Target, hemerythrin-like protein PA1673 from Rhodospirillales: MAIAWEETLKVGDIEIDADHKELIGLINDFEAKAKAPEGVDKHVIQVTLERLQLYAYDHFAREEYIQAVAKYDGLEENKRQHAALRKTLGDYIAKFNAGEYADLKVAAGEMSGFLNHWLMNHILETDLKMKGKMKVEQWR

Starting binder, a nanobody: DVQLQESGGGLVQAGGSLRLSCAASGSPLSGYIVGWWRQAPGKEREFVARIDSFGRIKLADSVKGRFTISIDSAENTLALQMNRLKPEDTAVYYCFAFRGDDYWGQGTQVTVSS

Computed backbone of the complex, before any changes:
């Protein structure tokens, strides 16, 4: 299910909000490719997933950096959630690349559902707690 | 873990240019937020510049238009090109990398004379 970007998802930091919007776009793009009516292409899925992984990891580092500079008290929990996703996503990509699936379209669909669920829960349960605690022009 | 080593510091006349380099070992810089902070005598360490793996750059207002930050993934190095240097740019410049924890170089001295 495609995620719509909405103003209520903003946490109030220009960089983090831009990252979340971009991640939503990448996850929606992956979903579209996983559900393509003309069929699922393994190479296209691999490239798309690797792109998403690189951006997600970069976003995690940036978010943690911004939180550390701001001395945000939720930093350690956020680091734990990011580490868990790095492991889960890395494991999924390794299995996918190794062909450890019965059906390519089913595997891609399951990955898409996982990413959707993870991102929205992360924003709603963790990142929105930063709202009002982060300066808009925090340039450290 | 990543280890960082700065080079390129020195003495330069006001209006001149200097290029700092930061060689990274132990890990690729991709996936880190990398950049430069500086500390002048008697002052707190202050942000100078940072760049992410996608080339997005943040610069302190005091150096915009004068400093350029770049990353060379093939050489695993970070660079800071400093142009139109001013005496107030005199400081120890520290390379940093951040991913969960922060990693810092030992610093390189930049002195801008009048």
């Amino acid at each position: 299910m495609a995620i719509a970007w909405e103003e209520t998802l903003k946490v109030g930091d220009i960089e983090i909000d831009a990252d979340h919007k971009e991640l939503i776009g990448l996850i929606n793009d992956f979903e579209a490719k996983a559900k393509a009516p003309e069929g699922v292409d393994k190479h296209v899925i691999q490239v798309t997933l690797e792109r998403l992984q690189l951006y997600a990891y970069d976003h995690f580092a940036r978010e943690e950096y911004i939180q550390a500079v701001a001395k945000y008290d939720g930093l350690e929990e956020n680091k734990r959630q990011h580490a868990a996703l790095r492991k889960t996503l890395g494991d999924y990509i390794a299995k996918f690349n190794a062909g450890e699936y019965a059906d390519l379209k089913v595997a891609a669909g399951e990955m898409s559902g996982f990413l959707n669920h993870w991102l929205m829960n992360h924003i709603l349960e963790t990142d929105l707690k930063m709202k009002g605690k982060m300066k808009v022009e925090q340039w450290r | 873990d990543v280890q960082l080593q700065e080079s390129g510091g020195g003495l330069v006349q006001a209006g001149g240019s200097l290029r700092l380099s930061c060689a990274a070992s132990g890990s690729p810089l991709s996936g880190y937020i990398v950049g430069w902070w500086r500390q002048a005598p008697g002052k707190e360490r202050e942000f100078v510049a940072r760049i992410d793996s996608f080339g997005r750059i943040k610069l302190a207002d005091s150096v915009k238009g004068r400093f350029t930050i770049s990353i060379d993934s093939a050489e695993n190095t970070l660079a800071l090109q400093m142009n139109r240097l001013k005496p107030e740019d005199t400081a120890v410049y520290y390379c940093f990398a951040f991913r969960g924890d922060d990693y810092w170089g030992q610093g390189t001295q930049v002195t801008v004379s009048s």

The site is mostly helical. It includes the target's charged Glu15, Asp58, Arg62, Glu64 and Lys79, a more hydrophobic patch at Tyr65, Ala68 and Val69, and the loop residues Trp139 and Arg140. All structures and binding outcomes here are computed rather than measured. Every substitution is in the binder, which is numbered sequentially rather than by an antibody scheme.

## Trial 1

Is the Arg50→Glu, Arg99→Gly variant worth synthesizing for tighter binding?

Result: No, it is predicted to bind far worse. Arg50, in CDR2, normally forms a salt bridge with target Glu15, rests against Tyr65 and hydrogen-bonds to the Arg140 backbone. Arg99, in CDR3, only grazes the target. The variant has no reliable pose, perhaps because Glu50 would repel Glu15.

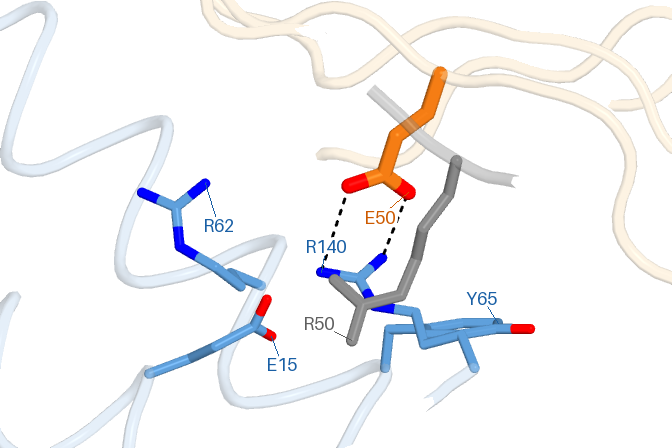
Arg50→Glu near target Glu15, Tyr65 and Arg140, with the old side chain gray, the new one orange and target residues blue. The close-ups each come from a single predicted structure, whose polar contacts are dashed; only those that persist from model to model count as bonds in the text.

## Trial 2

Should Arg99→Gly with Gly100→Ser, both in CDR3, keep, gain or lose binding?

Result: The variant is predicted to keep it, and the start remains the running best. Position 99 stays peripheral, while position 100 trades backbone hydrogen bonds with target Glu64 and Lys79 for contact with Arg86. Tolerance of Gly99 here points to Glu50 as the problem in trial 1.

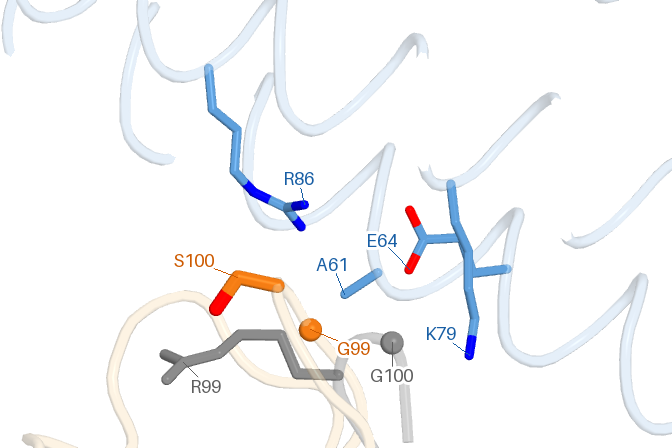
Arg99→Gly and Gly100→Ser near target Glu64, Lys79 and Arg86.

## Trial 3

Does Ile33→Thr with Arg50→Gln affect binding?

Result: It seems to: predicted binding weakens sharply. Ile33, in CDR1, normally lies against target Ala61, Arg62 and Tyr65. Threonine is smaller and more polar, and glutamine cannot form a salt bridge with Glu15. No convincing pose emerges, and either substitution could be responsible.

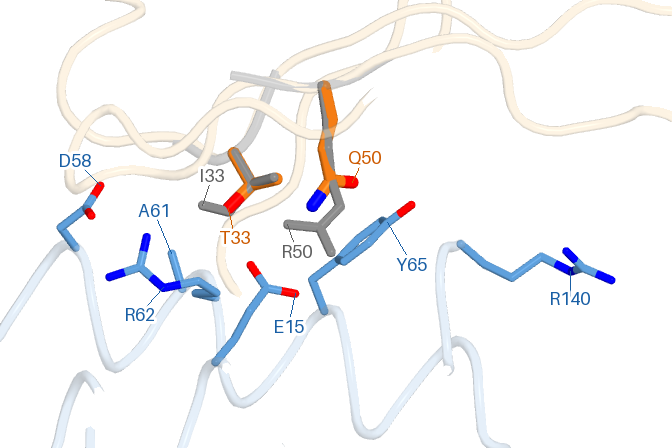
Ile33→Thr and Arg50→Gln, laid onto the earlier pose, near target Glu15, Ala61 and Tyr65.

## Trial 4

Would Arg50→Tyr with Ser53→Gln, both in CDR2, outcompete the running best?

Result: No, it is predicted to lose by a wide margin. Ser53 normally hydrogen-bonds through its backbone to target Asp58, but this variant has no dependable pose. Every replacement of Arg50 so far removes its positive charge, a plausible common cause, although none is tested alone.

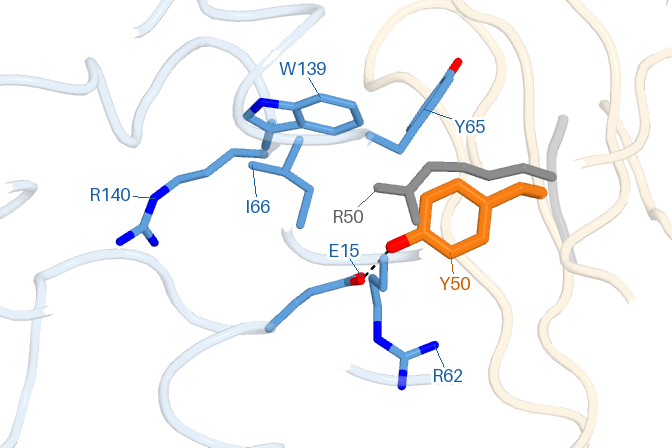
Arg50→Tyr near target Glu15, Tyr65 and Arg140.

## Trial 5

What happens to affinity when Asp52→Gly is introduced into CDR2?

Result: Predicted affinity rises, making this the running best. Asp52 forms a salt bridge with target Arg62 but also presses against the like-charged Asp58. Glycine gives up both and only brushes Asp58. In this setting, relief from repulsion may outweigh the lost bridge.

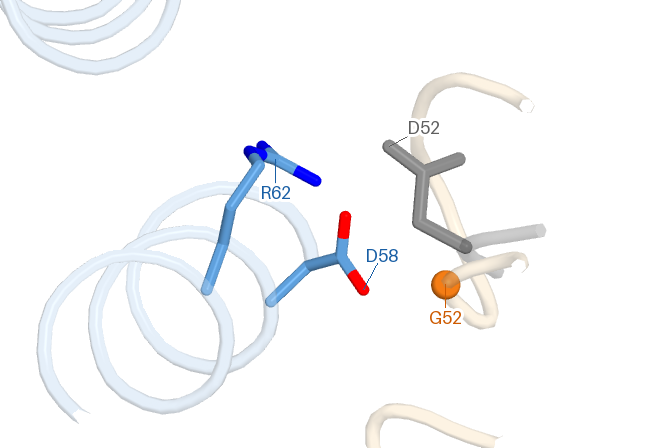
Asp52→Gly near target Asp58 and Arg62.

## Trial 6

Is the Phe54→Val variant, altered in CDR2, worth making for tighter binding?

Result: Yes, it is predicted to bind better and becomes the running best. The smaller valine touches the same target residues, Leu54, Tyr55 and Asp58, so a ring appears unnecessary. The binder's Trp37 also gains contact with target Arg140, suggesting a small shift in fit.

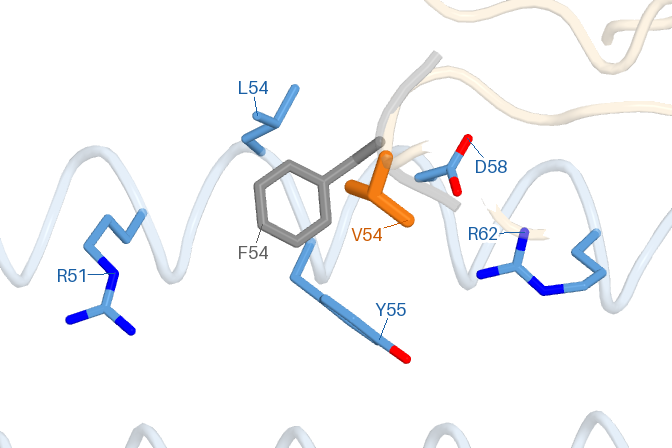
Phe54→Val near target Leu54, Tyr55 and Asp58.

## Trial 7

Is Gly52→Asp with Lys58→Thr, both in CDR2, expected to keep, gain or lose binding?

Result: It is expected to lose a great deal. Asp52 regains its bridge to target Arg62 and its proximity to Asp58, while the binder's position 58 stays marginal near Glu15. The binder's Ser53 loses its hydrogen bond, and Val54 leaves target Tyr55.

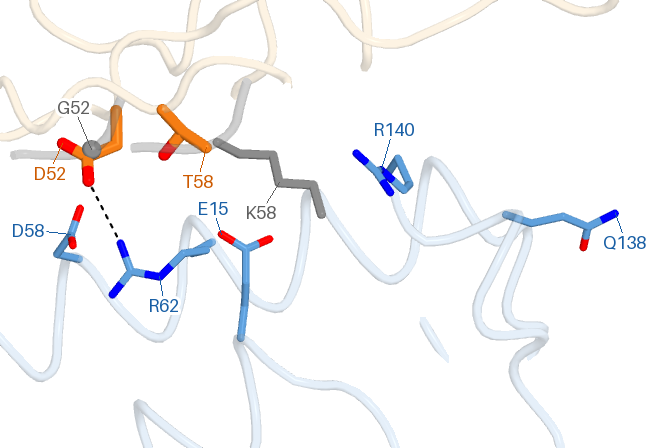
Gly52→Asp and Lys58→Thr near target Glu15, Asp58 and Arg62.

## Trial 8

Does Gly52→Asp alone affect binding?

Result: It does appear to: modelled binding is far weaker, so trial 7's loss does not require Thr58. Aspartate again sits between attraction to target Arg62 and repulsion from Asp58. Val54 loses contact with target Leu54 and Tyr55, suggesting that this version of the loop accommodates aspartate poorly.

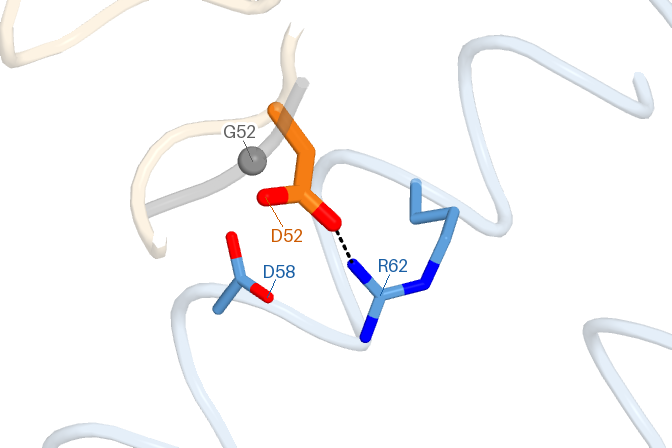
Gly52→Asp near target Asp58 and Arg62.

## Trial 9

Would the Ser53→Leu variant outcompete the running best?

Result: No, it is predicted to lose. Leucine keeps the backbone hydrogen bond to target Asp58 and adds packing against Asp58 and Ala61. However, the binder's Val54 loses target Tyr55, Arg56 loses Arg62, and Trp37 swaps Arg140 for Val69. These shifts may cost more than leucine adds.

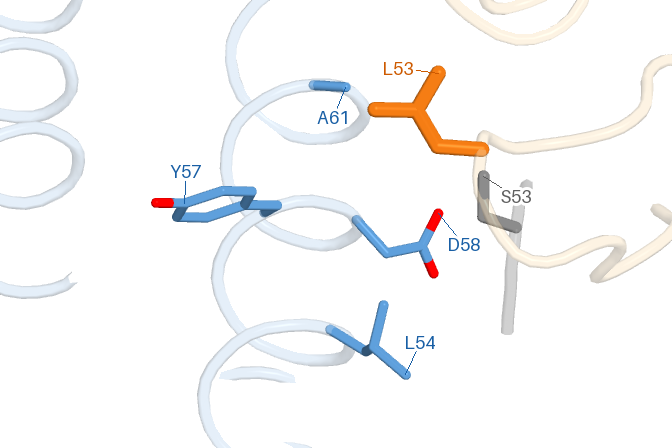
Ser53→Leu near target Asp58 and Ala61.

## Trial 10

What happens to affinity when Ser53→Leu is combined with Asp102→Phe in CDR3?

Result: Predicted affinity rises, and both substitutions enter the running best. Leu53 makes the same contacts as in trial 9, so the gain points to position 102. Aspartate there has no steady partner, whereas phenylalanine lies against target Tyr65 and Val69, probably burying hydrophobic surface.

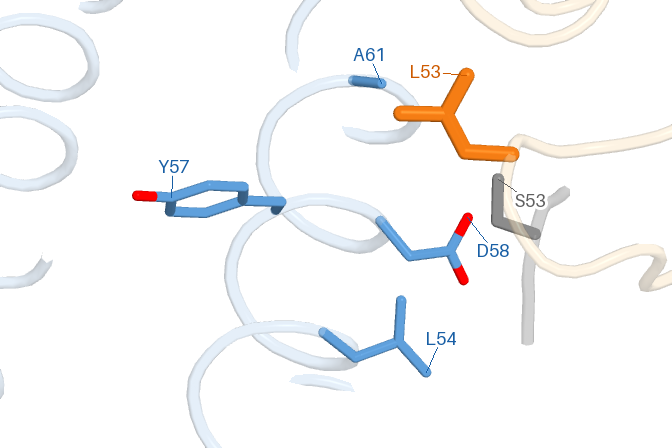
Ser53→Leu near target Asp58 and Ala61.

## Trial 11

Is Gly52→Asp worth synthesizing in this background for tighter binding?

Result: Probably not; predicted binding looks unchanged, and Gly52 stays. Aspartate bridges to target Arg62 while lying near the acidic Glu15 and Asp58, and the binder's Asp101 gains a salt bridge with Lys79. The cost of Asp52 evidently depends on context. Perhaps the added CDR3 contacts make it tolerable.

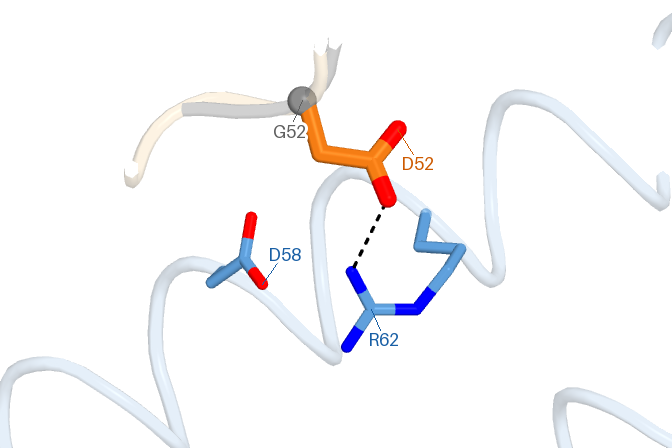
Gly52→Asp near target Asp58 and Arg62.

## Trial 12

Should Gly31→Leu, in CDR1, keep, gain or lose binding?

Result: The variant is predicted to keep it and is not carried forward. Neither residue makes steady contact with the target, so leucine's extra hydrophobic surface probably goes unused.

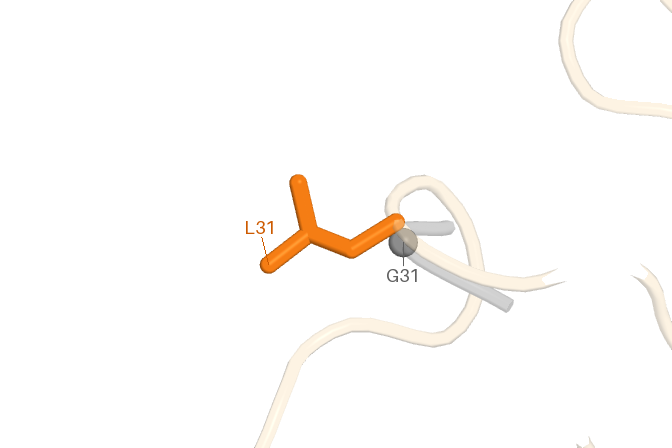
Gly31→Leu, with no target residue close enough to be drawn.

## Trial 13

Does Phe96→Met, in CDR3, affect binding?

Result: Not appreciably, by prediction, so Phe96 stays. Both side chains rest against target Tyr65, suggesting that this contact needs hydrophobic bulk but not necessarily a ring.

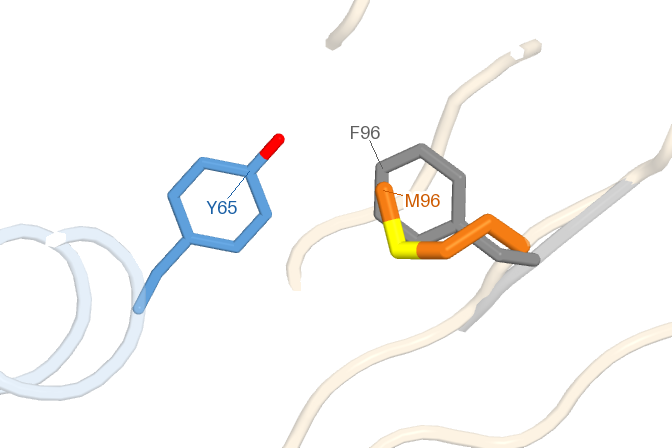
Phe96→Met near target Tyr65.

## Trial 14

Would the Gly100→Pro variant outcompete the running best?

Result: No, its predicted binding is weaker. Proline keeps the backbone hydrogen bond to target Lys79 and adds packing against it, and the binder's Asp101 gains a salt bridge there. These contacts do not explain the loss, though proline's rigidity might strain CDR3.

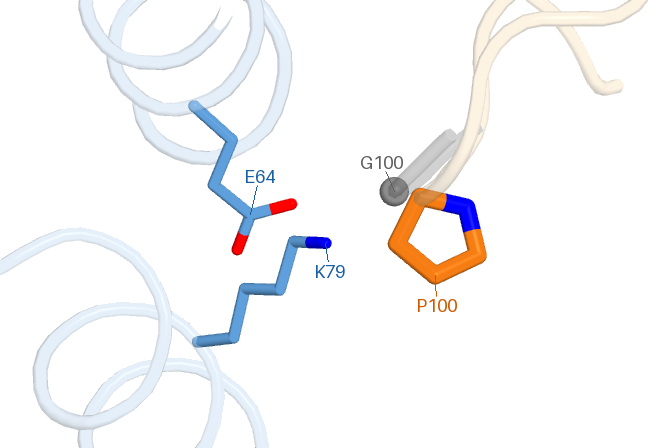
Gly100→Pro near target Glu64 and Lys79.

## Trial 15

What happens to affinity when Leu53→Thr is introduced?

Result: Predicted affinity holds steady, and Leu53 stays. Threonine keeps the backbone bond to target Asp58 and replaces leucine's packing on Asp58 and Ala61 with another hydrogen bond to Asp58, apparently an even trade.

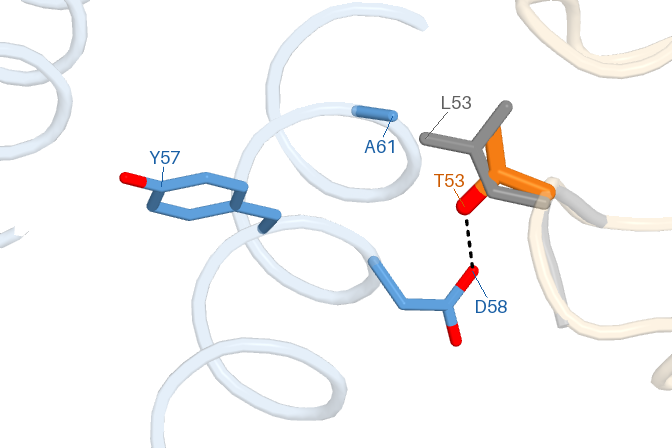
Leu53→Thr near target Asp58 and Ala61.

## Trial 16

Is the Phe98→Leu variant, altered in CDR3, worth making for tighter binding?

Result: No, it is predicted to bind worse. Phenylalanine spans target Glu64, Tyr65 and Ala68, whereas leucine misses Ala68. New CDR2 contacts, including a salt bridge from Arg56 to target Glu22, do not appear to make up for the ring's reach.

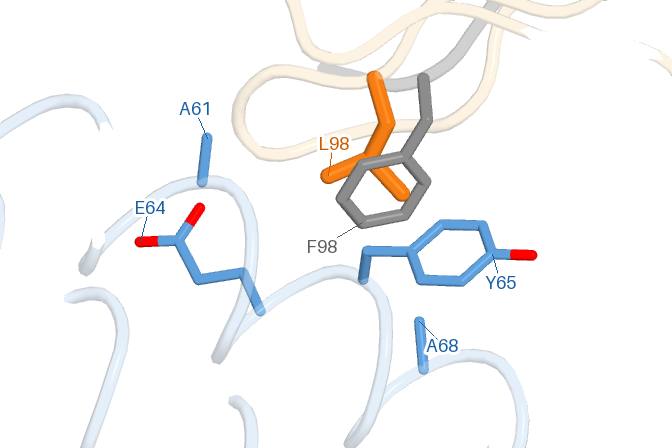
Phe98→Leu near target Glu64, Tyr65 and Ala68.

## What the target wants

The best design, from trial 10, carries Asp52→Gly, Ser53→Leu, Phe54→Val and Asp102→Phe. It has a confidently modelled interface and is predicted to bind far better than the start.

Final sequence: DVQLQESGGGLVQAGGSLRLSCAASGSPLSGYIVGWWRQAPGKEREFVARIGLVGRIKLADSVKGRFTISIDSAENTLALQMNRLKPEDTAVYYCFAFRGDFYWGQGTQVTVSS

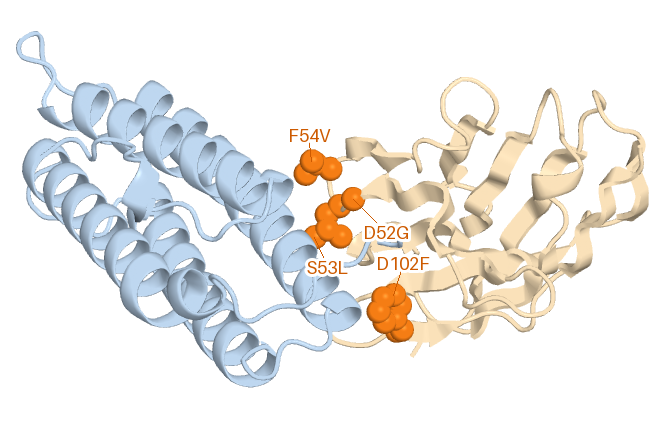
The final complex, with the target pale blue, the binder pale orange and the side chains that differ from the start as orange spheres.

The predictions favor hydrophobic cover around target Tyr65, supplied by the binder's Ile33, Trp37, Phe96, Phe98 and Phe102. Phenylalanine at 102 extends that cover to Val69. Position 98 prefers phenylalanine to leucine, while 96 also accepts methionine.

In CDR2, they favor keeping Arg50 opposite target Glu15, although its replacements were only tested in pairs. Near target Asp58, they favor glycine at binder position 52 and the compact valine at 54. Position 53 keeps its backbone hydrogen bond with serine, leucine or threonine, and leucine alone brings no gain.

The changes to avoid are removing Arg50's charge, placing proline at 100 and restoring aspartate at 52, which ranges from neutral to very costly depending on the background. Binder positions 31 and 99 appear to contribute little.